Researcher: The target is a nitroreductase domain-containing protein from Paenibacillus.
Target sequence: MNHREESKNLFQTRKSHRKFDKSKPIPQATLDNILTDALRAPSWANTQPWEVFVATGGTLEAVREAYLAAFDRSEPYHTDVPVPKEWPEYMQERSVRNSIHMFECMGINREDEKARELNRRNNISFFDGTALVIICQERSLTDWSTMDLGTFAGYLVLAAEYHHVQSVPAFNSIAYPQILREKLSIPDHLIIRSGVVLGYAVEDSPYNEHTSDREALHQMVHFLN
Starting binder, 63 residues: MKTLNEQINDLLLEAVDKFASGEKSKKEVMDELENNPVFKDNGISRKEILRQFYYLFLNEYGF

The predicted pose of the binder on its target:
């Protein structure tokens, strides 16, 4: 009588969430499990070039407060990493489609500047997330090691999903690297490369409705047999 | 009275919206920003304009 519905696997269920429940901290044992699983990420010659700083509780709140103060002063961003120079036209078209769909899902009217500013505040304050994972590398390392940090970040978001924790890789999380260096004791020899916000998503938030699309398999993958 | 940072931020956010909505190309918005007196008269390079543009875009849309 009871038919099992087709369940989605981990790769189908994991998506970015942009509104977390600040009242629901992630238990330390769960964070330990997530990060232990993420540390299984492969790397060139097993060099494991990531150095990871995790802010929770009072430390995360101090970072959040400092980020919001800088945002409210319109402080320009300064990142350790270079920004994109130019995306090819077909990639820019993908980004435009994504941004249009995101605002449709959120119900944000583009002419409503106050709603847009509240969304940007939500983003710079880490979506009310309860753990901030900052991923660093030695300054001397090249693109080979930077690719390994991307592998770690991918493992991290899947490990979080496996443990029923939601996530978002967030470029805004590295927007004020001196605040991160001060509050997280990150030494100057490390590049602050990327950040991932973890938390328990607010159910039924329109901020959690958007799911990014993907190009078709045969547009991206070339099988040669 | 808006500070310089606030003026820059407002112009960049307008440009980001026009790009993200598909109203203008990235080239169009960058050319307009580079020629705007706020950037030009304060010696803000196209490279720095592009850096701040992408950061505001990614802050709003880039997850």
């Amino acid at each position: 009588m009871n038919h099992r519905e087709e369940s989605k696997n981990l790769f189908q269920t994991r998506k970015s969430h942009r509104k977390f429940d600040k009242s629901k901290p992630i238990p330390q044992a769960t964070l330990d499990n997530i990060l232990t699983d993420a540390l299984r990420a492969p790397s060139w010659a097993n060099t494991q070039p990531w150095e990871v700083f995790v802010a929770t509780g009072g430390t995360l709140e101090a970072v959040r407060e400092a980020y919001l103060a800088a945002f409210d002063r319109s402080e320009p961003y300064h990142t350790d990493v270079p920004v994109p120079k130019e995306w090819p036209e077909y990639m820019q078209e993908r980004s435009v489609r994504n941004s249009i769909h995101m605002f449709e899902c959120m119900g944000i009217n583009r002419e409503d500047e106050k709603a847009r500013e509240l969304n940007r505040r939500n983003n710079i304050s880490f979506f009310d997330g309860t753990a901030l994972v900052i991923i660093c590398q030695e300054r001397s390392l090249t693109d080979w090691s930077t690719m390994d940090l991307g592998t770690f970040a991918g493992y991290l978001v899947l490990a979080a999903e496996y443990h029923h924790v939601q996530s978002v890789p967030a470029f805004n999380s590295i927007a004020y690297p001196q605040i991160l260096r001060e509050k997280l004791s990150i030494p100057d020899h490390l590049i602050i490369r990327s950040g991932v916000v973890l938390g328990y998503a607010v159910e039924d938030s329109p901020y959690n409705e958007h799911t990014s699309d993907r190009e078709a398999l045969h547009q991206m993958v070339h099988f040669l047999n | 009275m808006k500070t310089l940072n606030e003026q820059i931020n407002d112009l960049l956010l307008e440009a980001v919206d026009k790009f993200a909505s598909g109203e203008k190309s990235k080239k169009e918005v960058m050319d307009e920003l580079e020629n705007n007196p706020v950037f030009k008269d304060n010696g803000i390079s196209r490279k720095e304009i592009l850096r701040q543009f992408y950061y505001l875009f990614l802050n709003e849309y880039g997850f």
No laboratory affinity measurements support what follows; the structures and the binding outcomes are all computed predictions. First variant: S21E/Y55F. What do the old residues touch?

Modeller: S21, on the binder's first helix, sits against target R110. Y55, on its last helix, packs on target Y77, T79 and V83. Predicted binding is essentially unchanged, so the working design stays as it is. E21 forms a salt bridge with R110, while F55 keeps all three of Y55's contacts and adds F171. The retained aromatic ring probably explains why losing the hydroxyl costs little, though the pose also shifts and D17 loses its packing on R116.

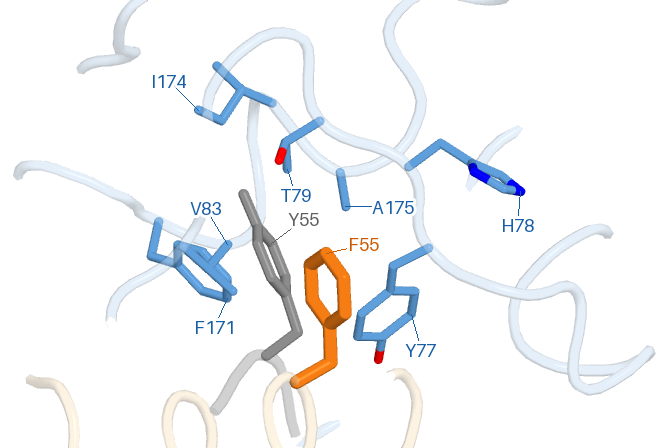
Y55F, with the old side chain in gray, the new one in orange and target residues, including Y77, T79, V83 and F171, in blue. In every panel, a dashed line is a polar contact in that particular model; the text counts only contacts that most of the models share.

Researcher: Next is F57M, also on the last helix. What does F57 do?

Modeller: It packs on target W87. With methionine there, predicted binding is improved, and F57M joins the working design. The contacts don't readily explain this: M57 has no steady partner of its own. The pose shifts, E60's backbone gains a hydrogen bond to R110, and Y54 now packs on K85, but D17 loses its salt bridge with R110.

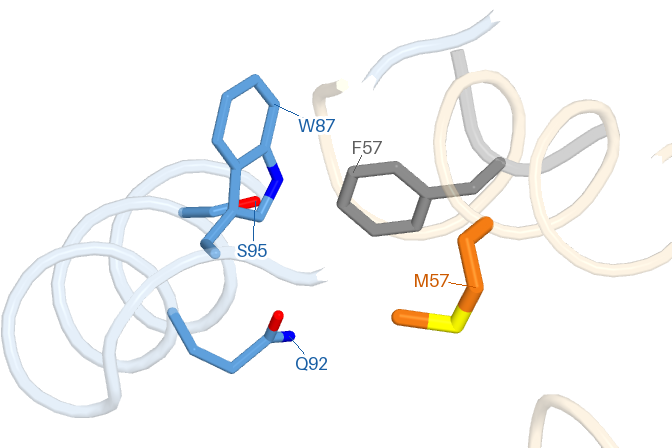
F57M, shown with target residues W87, Q92 and S95.

Researcher: Now the first helix, with I8V/N9R. Is either residue in contact?

Modeller: Neither I8 nor N9 has a steady target contact. The variant is predicted to bind more tightly, and both mutations are carried forward. V8 still touches nothing steadily, but R9 packs on target F71 and S74 and hydrogen-bonds to the backbone of F71. The longer, polar arginine is the likelier contributor, although the two mutations aren't separated.

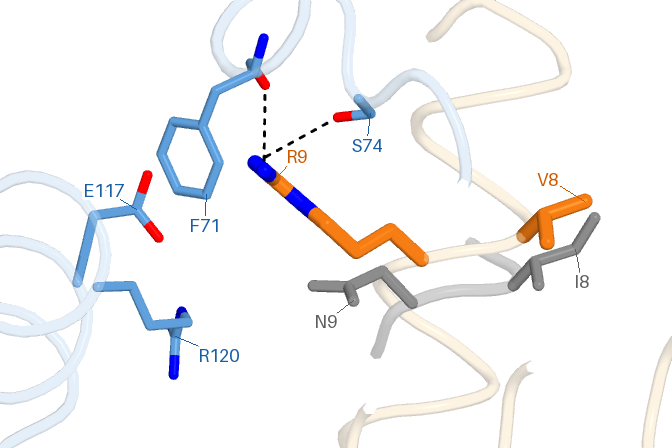
N9R and I8V, shown with target residues F71, S74, E117 and R120.

Researcher: What about D17K/K26R/Y55R?

Modeller: In the working design, D17 pairs with target R116, and K26, on the second helix, pairs with E86. Y55 packs on Y77, V83 and F171 and hydrogen-bonds to T79. Predicted binding is greatly reduced, so the working design stands. The model can't place this variant reliably, so its new contacts can't be read. Putting a positive charge at 17, near R116, may contribute, but three mutations came together.

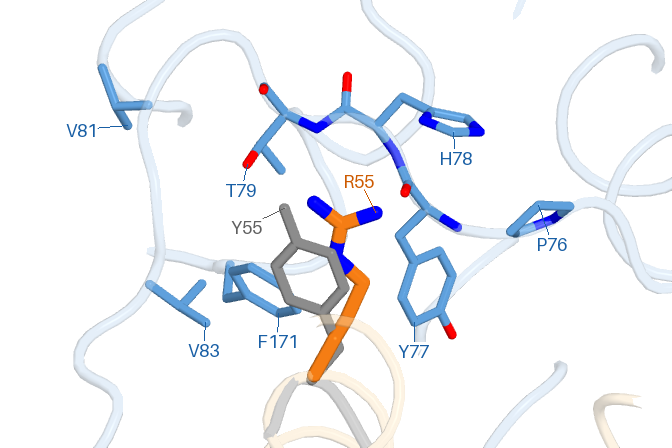
Y55R, laid onto the earlier design's pose, near target residues Y77, T79, V83 and F171.

Researcher: Then D17L/Y55H/E60N. What does E60 contribute?

Modeller: E60, on the last helix, forms salt bridges with target R116 and R120, and its backbone hydrogen-bonds to R110. D17 and Y55 have the contacts just described. This variant is predicted to bind more weakly and isn't kept. L17 only grazes R116, and N60 has just a hydrogen bond to S99. H55 stays well packed, touching Y77, H78, T79, V83 and F171. The loss of two acids facing arginines is a plausible reason, though no single mutation can be blamed.

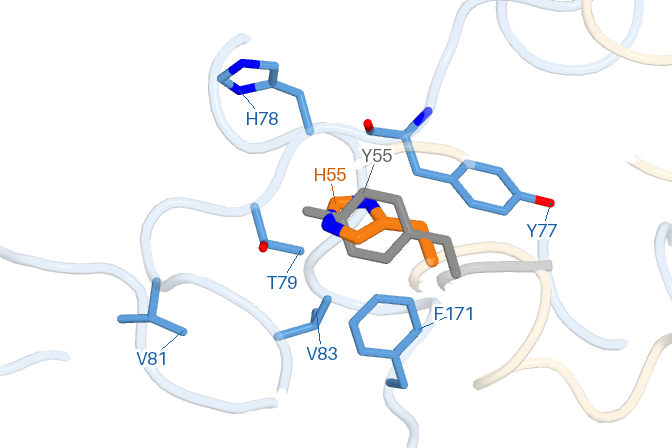
Y55H, shown with target residues Y77, H78, T79, V83 and F171.

Researcher: Consider E6N/Y54D/Y55D, which puts two acids side by side.

Modeller: E6 lightly brushes target D72 and S74. Y54 packs on K85 and E86 and hydrogen-bonds to E86, while Y55 keeps its contacts with Y77, V83, F171 and T79. Predicted binding is reduced, and the working design remains. N6 and D54 have no steady contact, and D55 keeps only Y77. Losing two aromatic side chains probably hurts, but the pose also shifts and R9 loses its hold on F71 and S74.

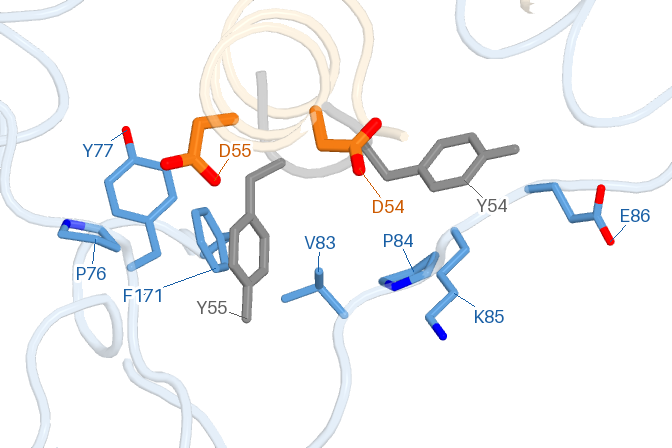
Y55D and Y54D, shown with target residues Y77, V83, K85, E86 and F171.

Researcher: And N5V/R51L/E60D? The last of these keeps the charge.

Modeller: N5 packs on target S74. R51 hydrogen-bonds to H78 and to the backbone of Y77, and E60 still bridges R116 and R120. The variant is predicted to bind far more weakly, so none of it is kept. Again the model gives no trustworthy placement, which leaves the new contacts unknown. Aspartate is shorter than glutamate and may reach the arginines less well, but the other two mutations could matter as much.

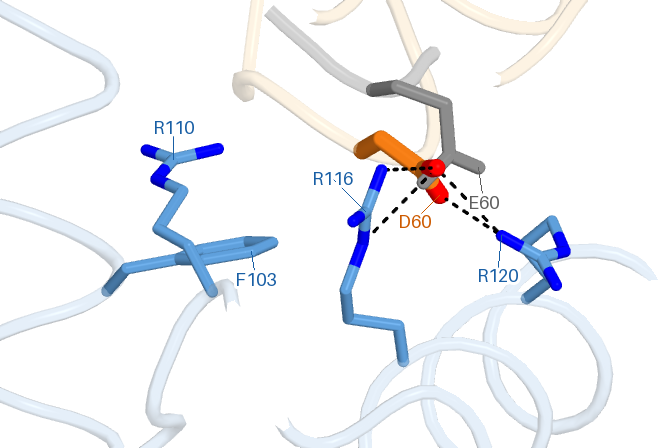
E60D, shown with target residues F103, R110, R116 and R120.

Researcher: Next, Y54E/Y61E/F63M, all at the binder's C-terminal end.

Modeller: Y54 sits against target K85 and E86, Y61 packs on R110, and F63 packs on Q92 and V96. Predicted binding falls sharply, and the working design is unchanged. E54 packs only on K85, E61 hydrogen-bonds to Q92 and S95, and M63 finds no steady partner. Three aromatic side chains disappear together, which is the likely cost, though their shares can't be separated.

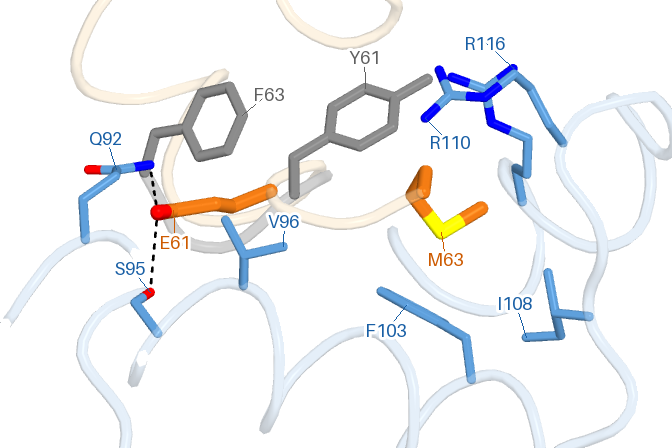
Y61E and F63M, shown with target residues Q92, S95, V96 and R110.

Researcher: A single mutation now: L56N. What is L56 touching?

Modeller: Only the edge of target Y77, and lightly. Predicted binding is unchanged, and L56 stays in the working design. N56 makes the same slight contact, so polarity seems to matter little at this spot.

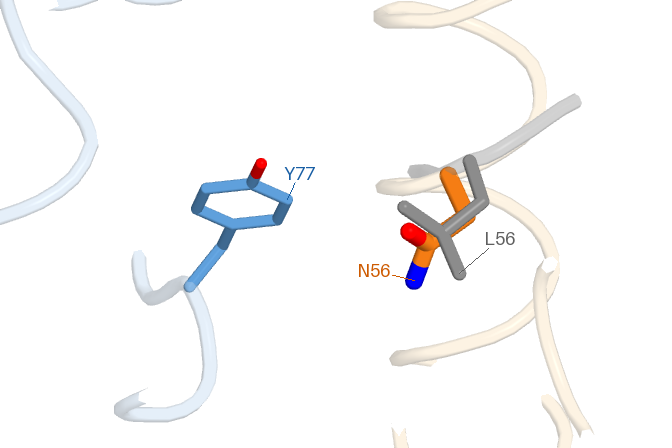
L56N, shown with target residue Y77.

Researcher: K26A tests the second helix by itself. What is at stake?

Modeller: K26's salt bridge with target E86. The variant is predicted to bind more weakly, so K26 stays. A26 has no steady contact, and the missing charge pair is the likely reason.

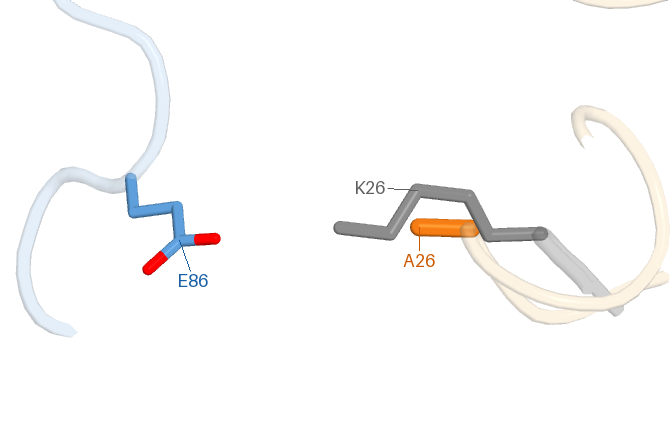
K26A, shown with target residue E86.

Researcher: What if E60 alone is reversed in charge, as E60R?

Modeller: E60 has its salt bridges to target R116 and R120, plus the backbone hydrogen bond to R110. Predicted binding is greatly reduced, and E60 is retained. R60 now sits near R116, positive beside positive, so repulsion replacing attraction is the natural inference. With only one mutation, the loss traces to this position.

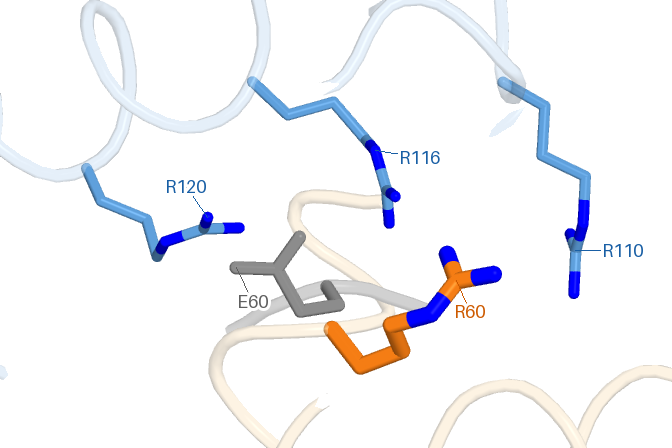
E60R, shown with target residues R110, R116 and R120.

Researcher: Then T3F/Y55L, with an aromatic gained at one end and lost at the other.

Modeller: T3, in the loop before the first helix, has no steady contact. Y55 packs on target Y77, V83 and F171 and hydrogen-bonds to T79. Predicted binding is reduced, and neither mutation is adopted. F3 packs on S74 and E75, and L55 covers Y77, H78, T79, V83 and F171 but can't make the hydrogen bond. The pose shifts too, and R9 loses F71 and S74 and ends up near R120. That like-charge approach may be part of the cost.

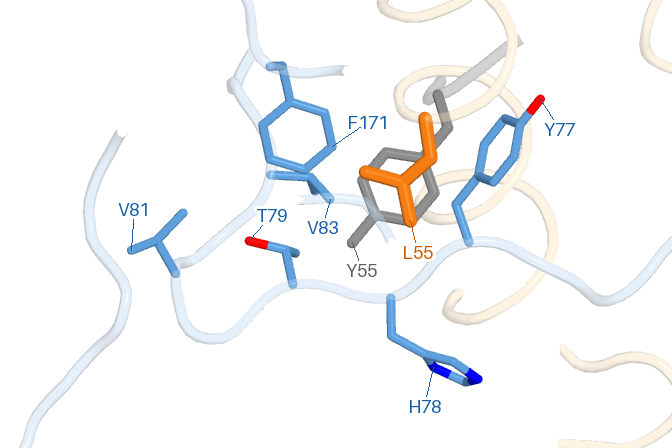
Y55L, shown with target residues Y77, H78, T79, V83 and F171.

Researcher: N5H, alone?

Modeller: N5 packs on target S74. This variant is predicted to bind more weakly, so N5 stays. Oddly, H5 packs on S74, E75 and P76, more than before. The contacts don't explain the loss.

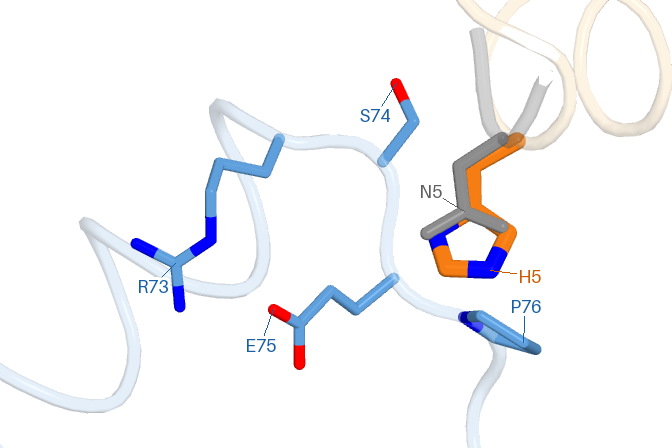
N5H, shown with target residues S74, E75 and P76.

Researcher: Next, R51A/L56N/N59A, which brings L56N back in company.

Modeller: R51 hydrogen-bonds to target H78 and to the backbone of Y77, L56 grazes Y77, and N59 hydrogen-bonds to N172. Predicted binding is improved, and all three mutations enter the working design. A51 packs on V83, N56 on Y77, and A59 on Y77 and F171, while A59's backbone hydrogen-bonds to N123 and N172. The pose shifts, and D17 regains its salt bridge with R110. Smaller side chains at 51 and 59 may allow a better fit. L56N was neutral alone, but the three aren't separated here.

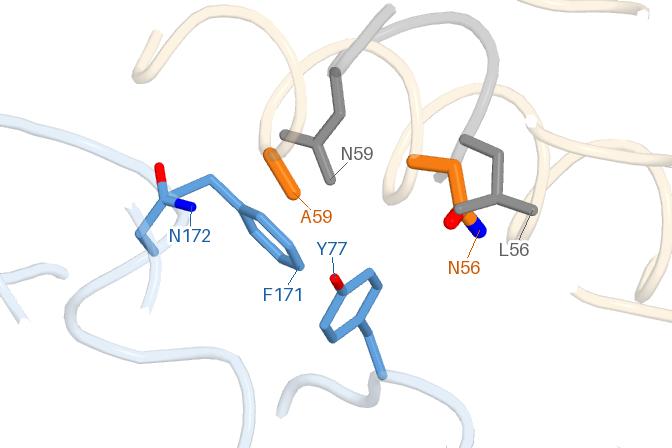
N59A and L56N, shown with target residues Y77, F171 and N172.

Researcher: Y54R puts a single positive charge on the last helix. What does Y54 hold now?

Modeller: It packs on target P84, E86 and W87 and hydrogen-bonds to the backbone of W87. The variant is predicted to bind much more weakly, and Y54 stays. R54 packs on V83 and K85 instead, and D17 loses its contacts with R110 and R116. Losing the aromatic ring is the likeliest cause, perhaps worsened by having K85 nearby.

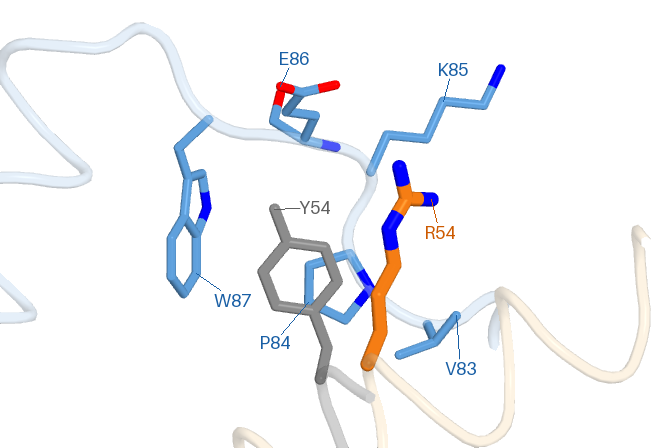
Y54R, shown with target residues V83, P84, K85, E86 and W87.

Researcher: And L13G/D17Q/Y54D?

Modeller: L13 packs on target R120. D17 pairs with R110 and packs on R116, and Y54 has the contacts just listed. Predicted binding drops heavily, leaving the working design in place. G13 has only a backbone hydrogen bond to R116, Q17 touches R110 and R116 without a charge pair, and D54 barely meets V83 and P84. Lost aromatic packing and lost charge both fit, but the shares are unknown.

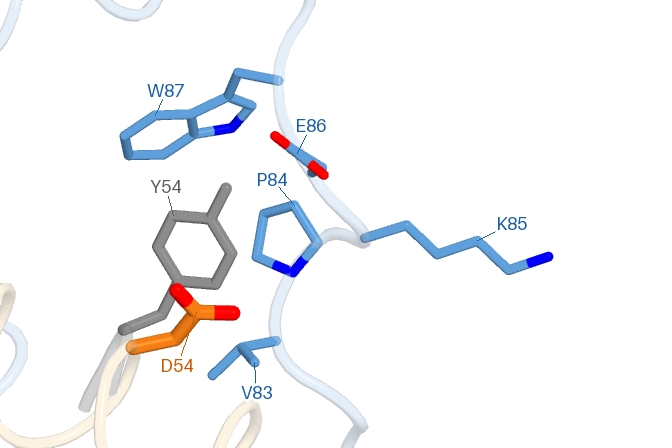
Y54D, shown with target residues V83, P84, K85, E86 and W87.

Researcher: L58F adds bulk. What does L58 touch?

Modeller: Target F171. Predicted binding holds level, so L58 is kept. F58 reaches P84 and W87 as well as F171, but Y54 loses E86 and its hydrogen bond to W87's backbone. Gains and losses may simply offset each other.

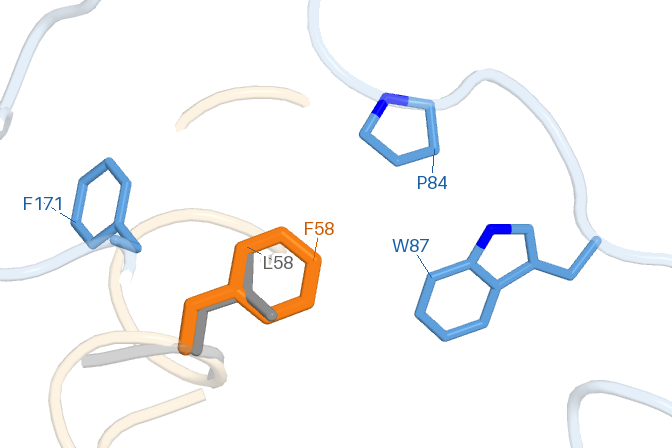
L58F, shown with target residues P84, W87 and F171.

Researcher: Now R9L/E60H.

Modeller: R9 packs on target S74 and Y77 and hydrogen-bonds to the backbone of E75. E60 bridges R116 and R120, packs on F103, and hydrogen-bonds through its backbone to N119 and N123. Predicted binding is strongly reduced, and both old residues remain. L9 keeps only S74, while H60 packs on R120 and hydrogen-bonds to Y77. Losing E60's negative charge probably matters, though R9L may add to the damage.

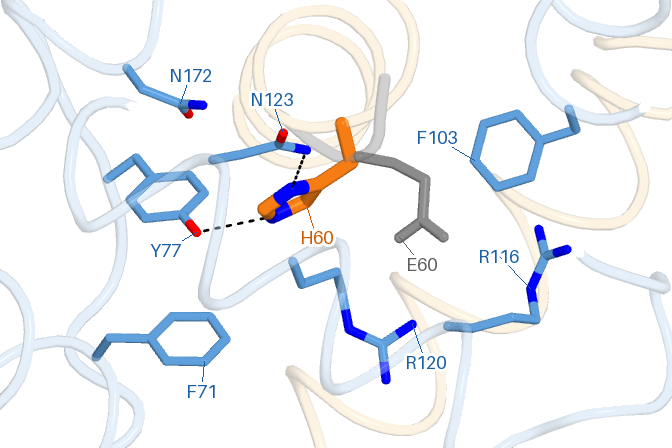
E60H, shown with target residues Y77, F103, R116, R120 and N123.

Researcher: So which design ends up best?

Modeller: The one carrying F57M, I8V/N9R and R51A/L56N/N59A. It is predicted to bind far more tightly than the start.
Final sequence: MKTLNEQVRDLLLEAVDKFASGEKSKKEVMDELENNPVFKDNGISRKEILAQFYYNMLAEYGF

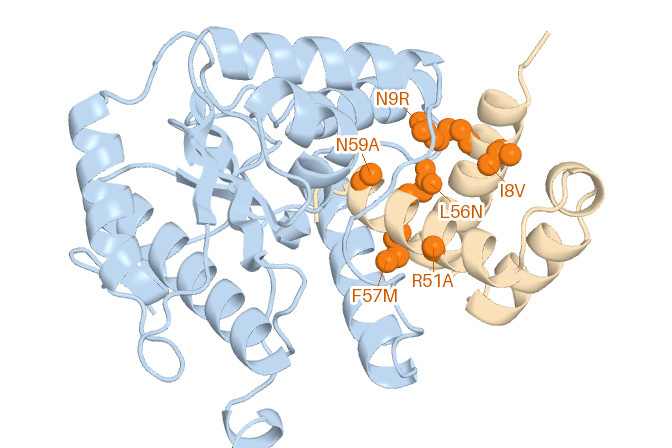
The whole final complex, with the target in pale blue, the binder in pale orange and the side chains that differ from the start as orange spheres.

Researcher: What does this target want from a binder?

Modeller: The predictions favor acids facing its arginines. E60 is the clearest case: arginine there is costly by itself, and every combination that replaces E60, even with aspartate, does worse. D17 looks similar, but it was only ever changed alongside other residues. K26 should stay positive opposite E86.

Position 54 favors tyrosine against P84 and W87: arginine alone is very costly, and the acids appear only in losing combinations. At 55 an aromatic ring looks useful. Phenylalanine is tolerated alongside S21E, whereas arginine, aspartate, leucine and even histidine occur in weaker variants, always with other mutations.

Arginine at 9 is favored near S74 and Y77, and small alanines at 51 and 59 suit the surface around V83, Y77 and F171, though these gains came in groups. Methionine at 57 helps by itself, for unclear reasons. Positions 56 and 58 are forgiving of the single changes tried. What to avoid is positive charge near R116, loss of the ring at 54, and trust in contact counts alone: N5H touches more of the target, yet is predicted to bind more weakly.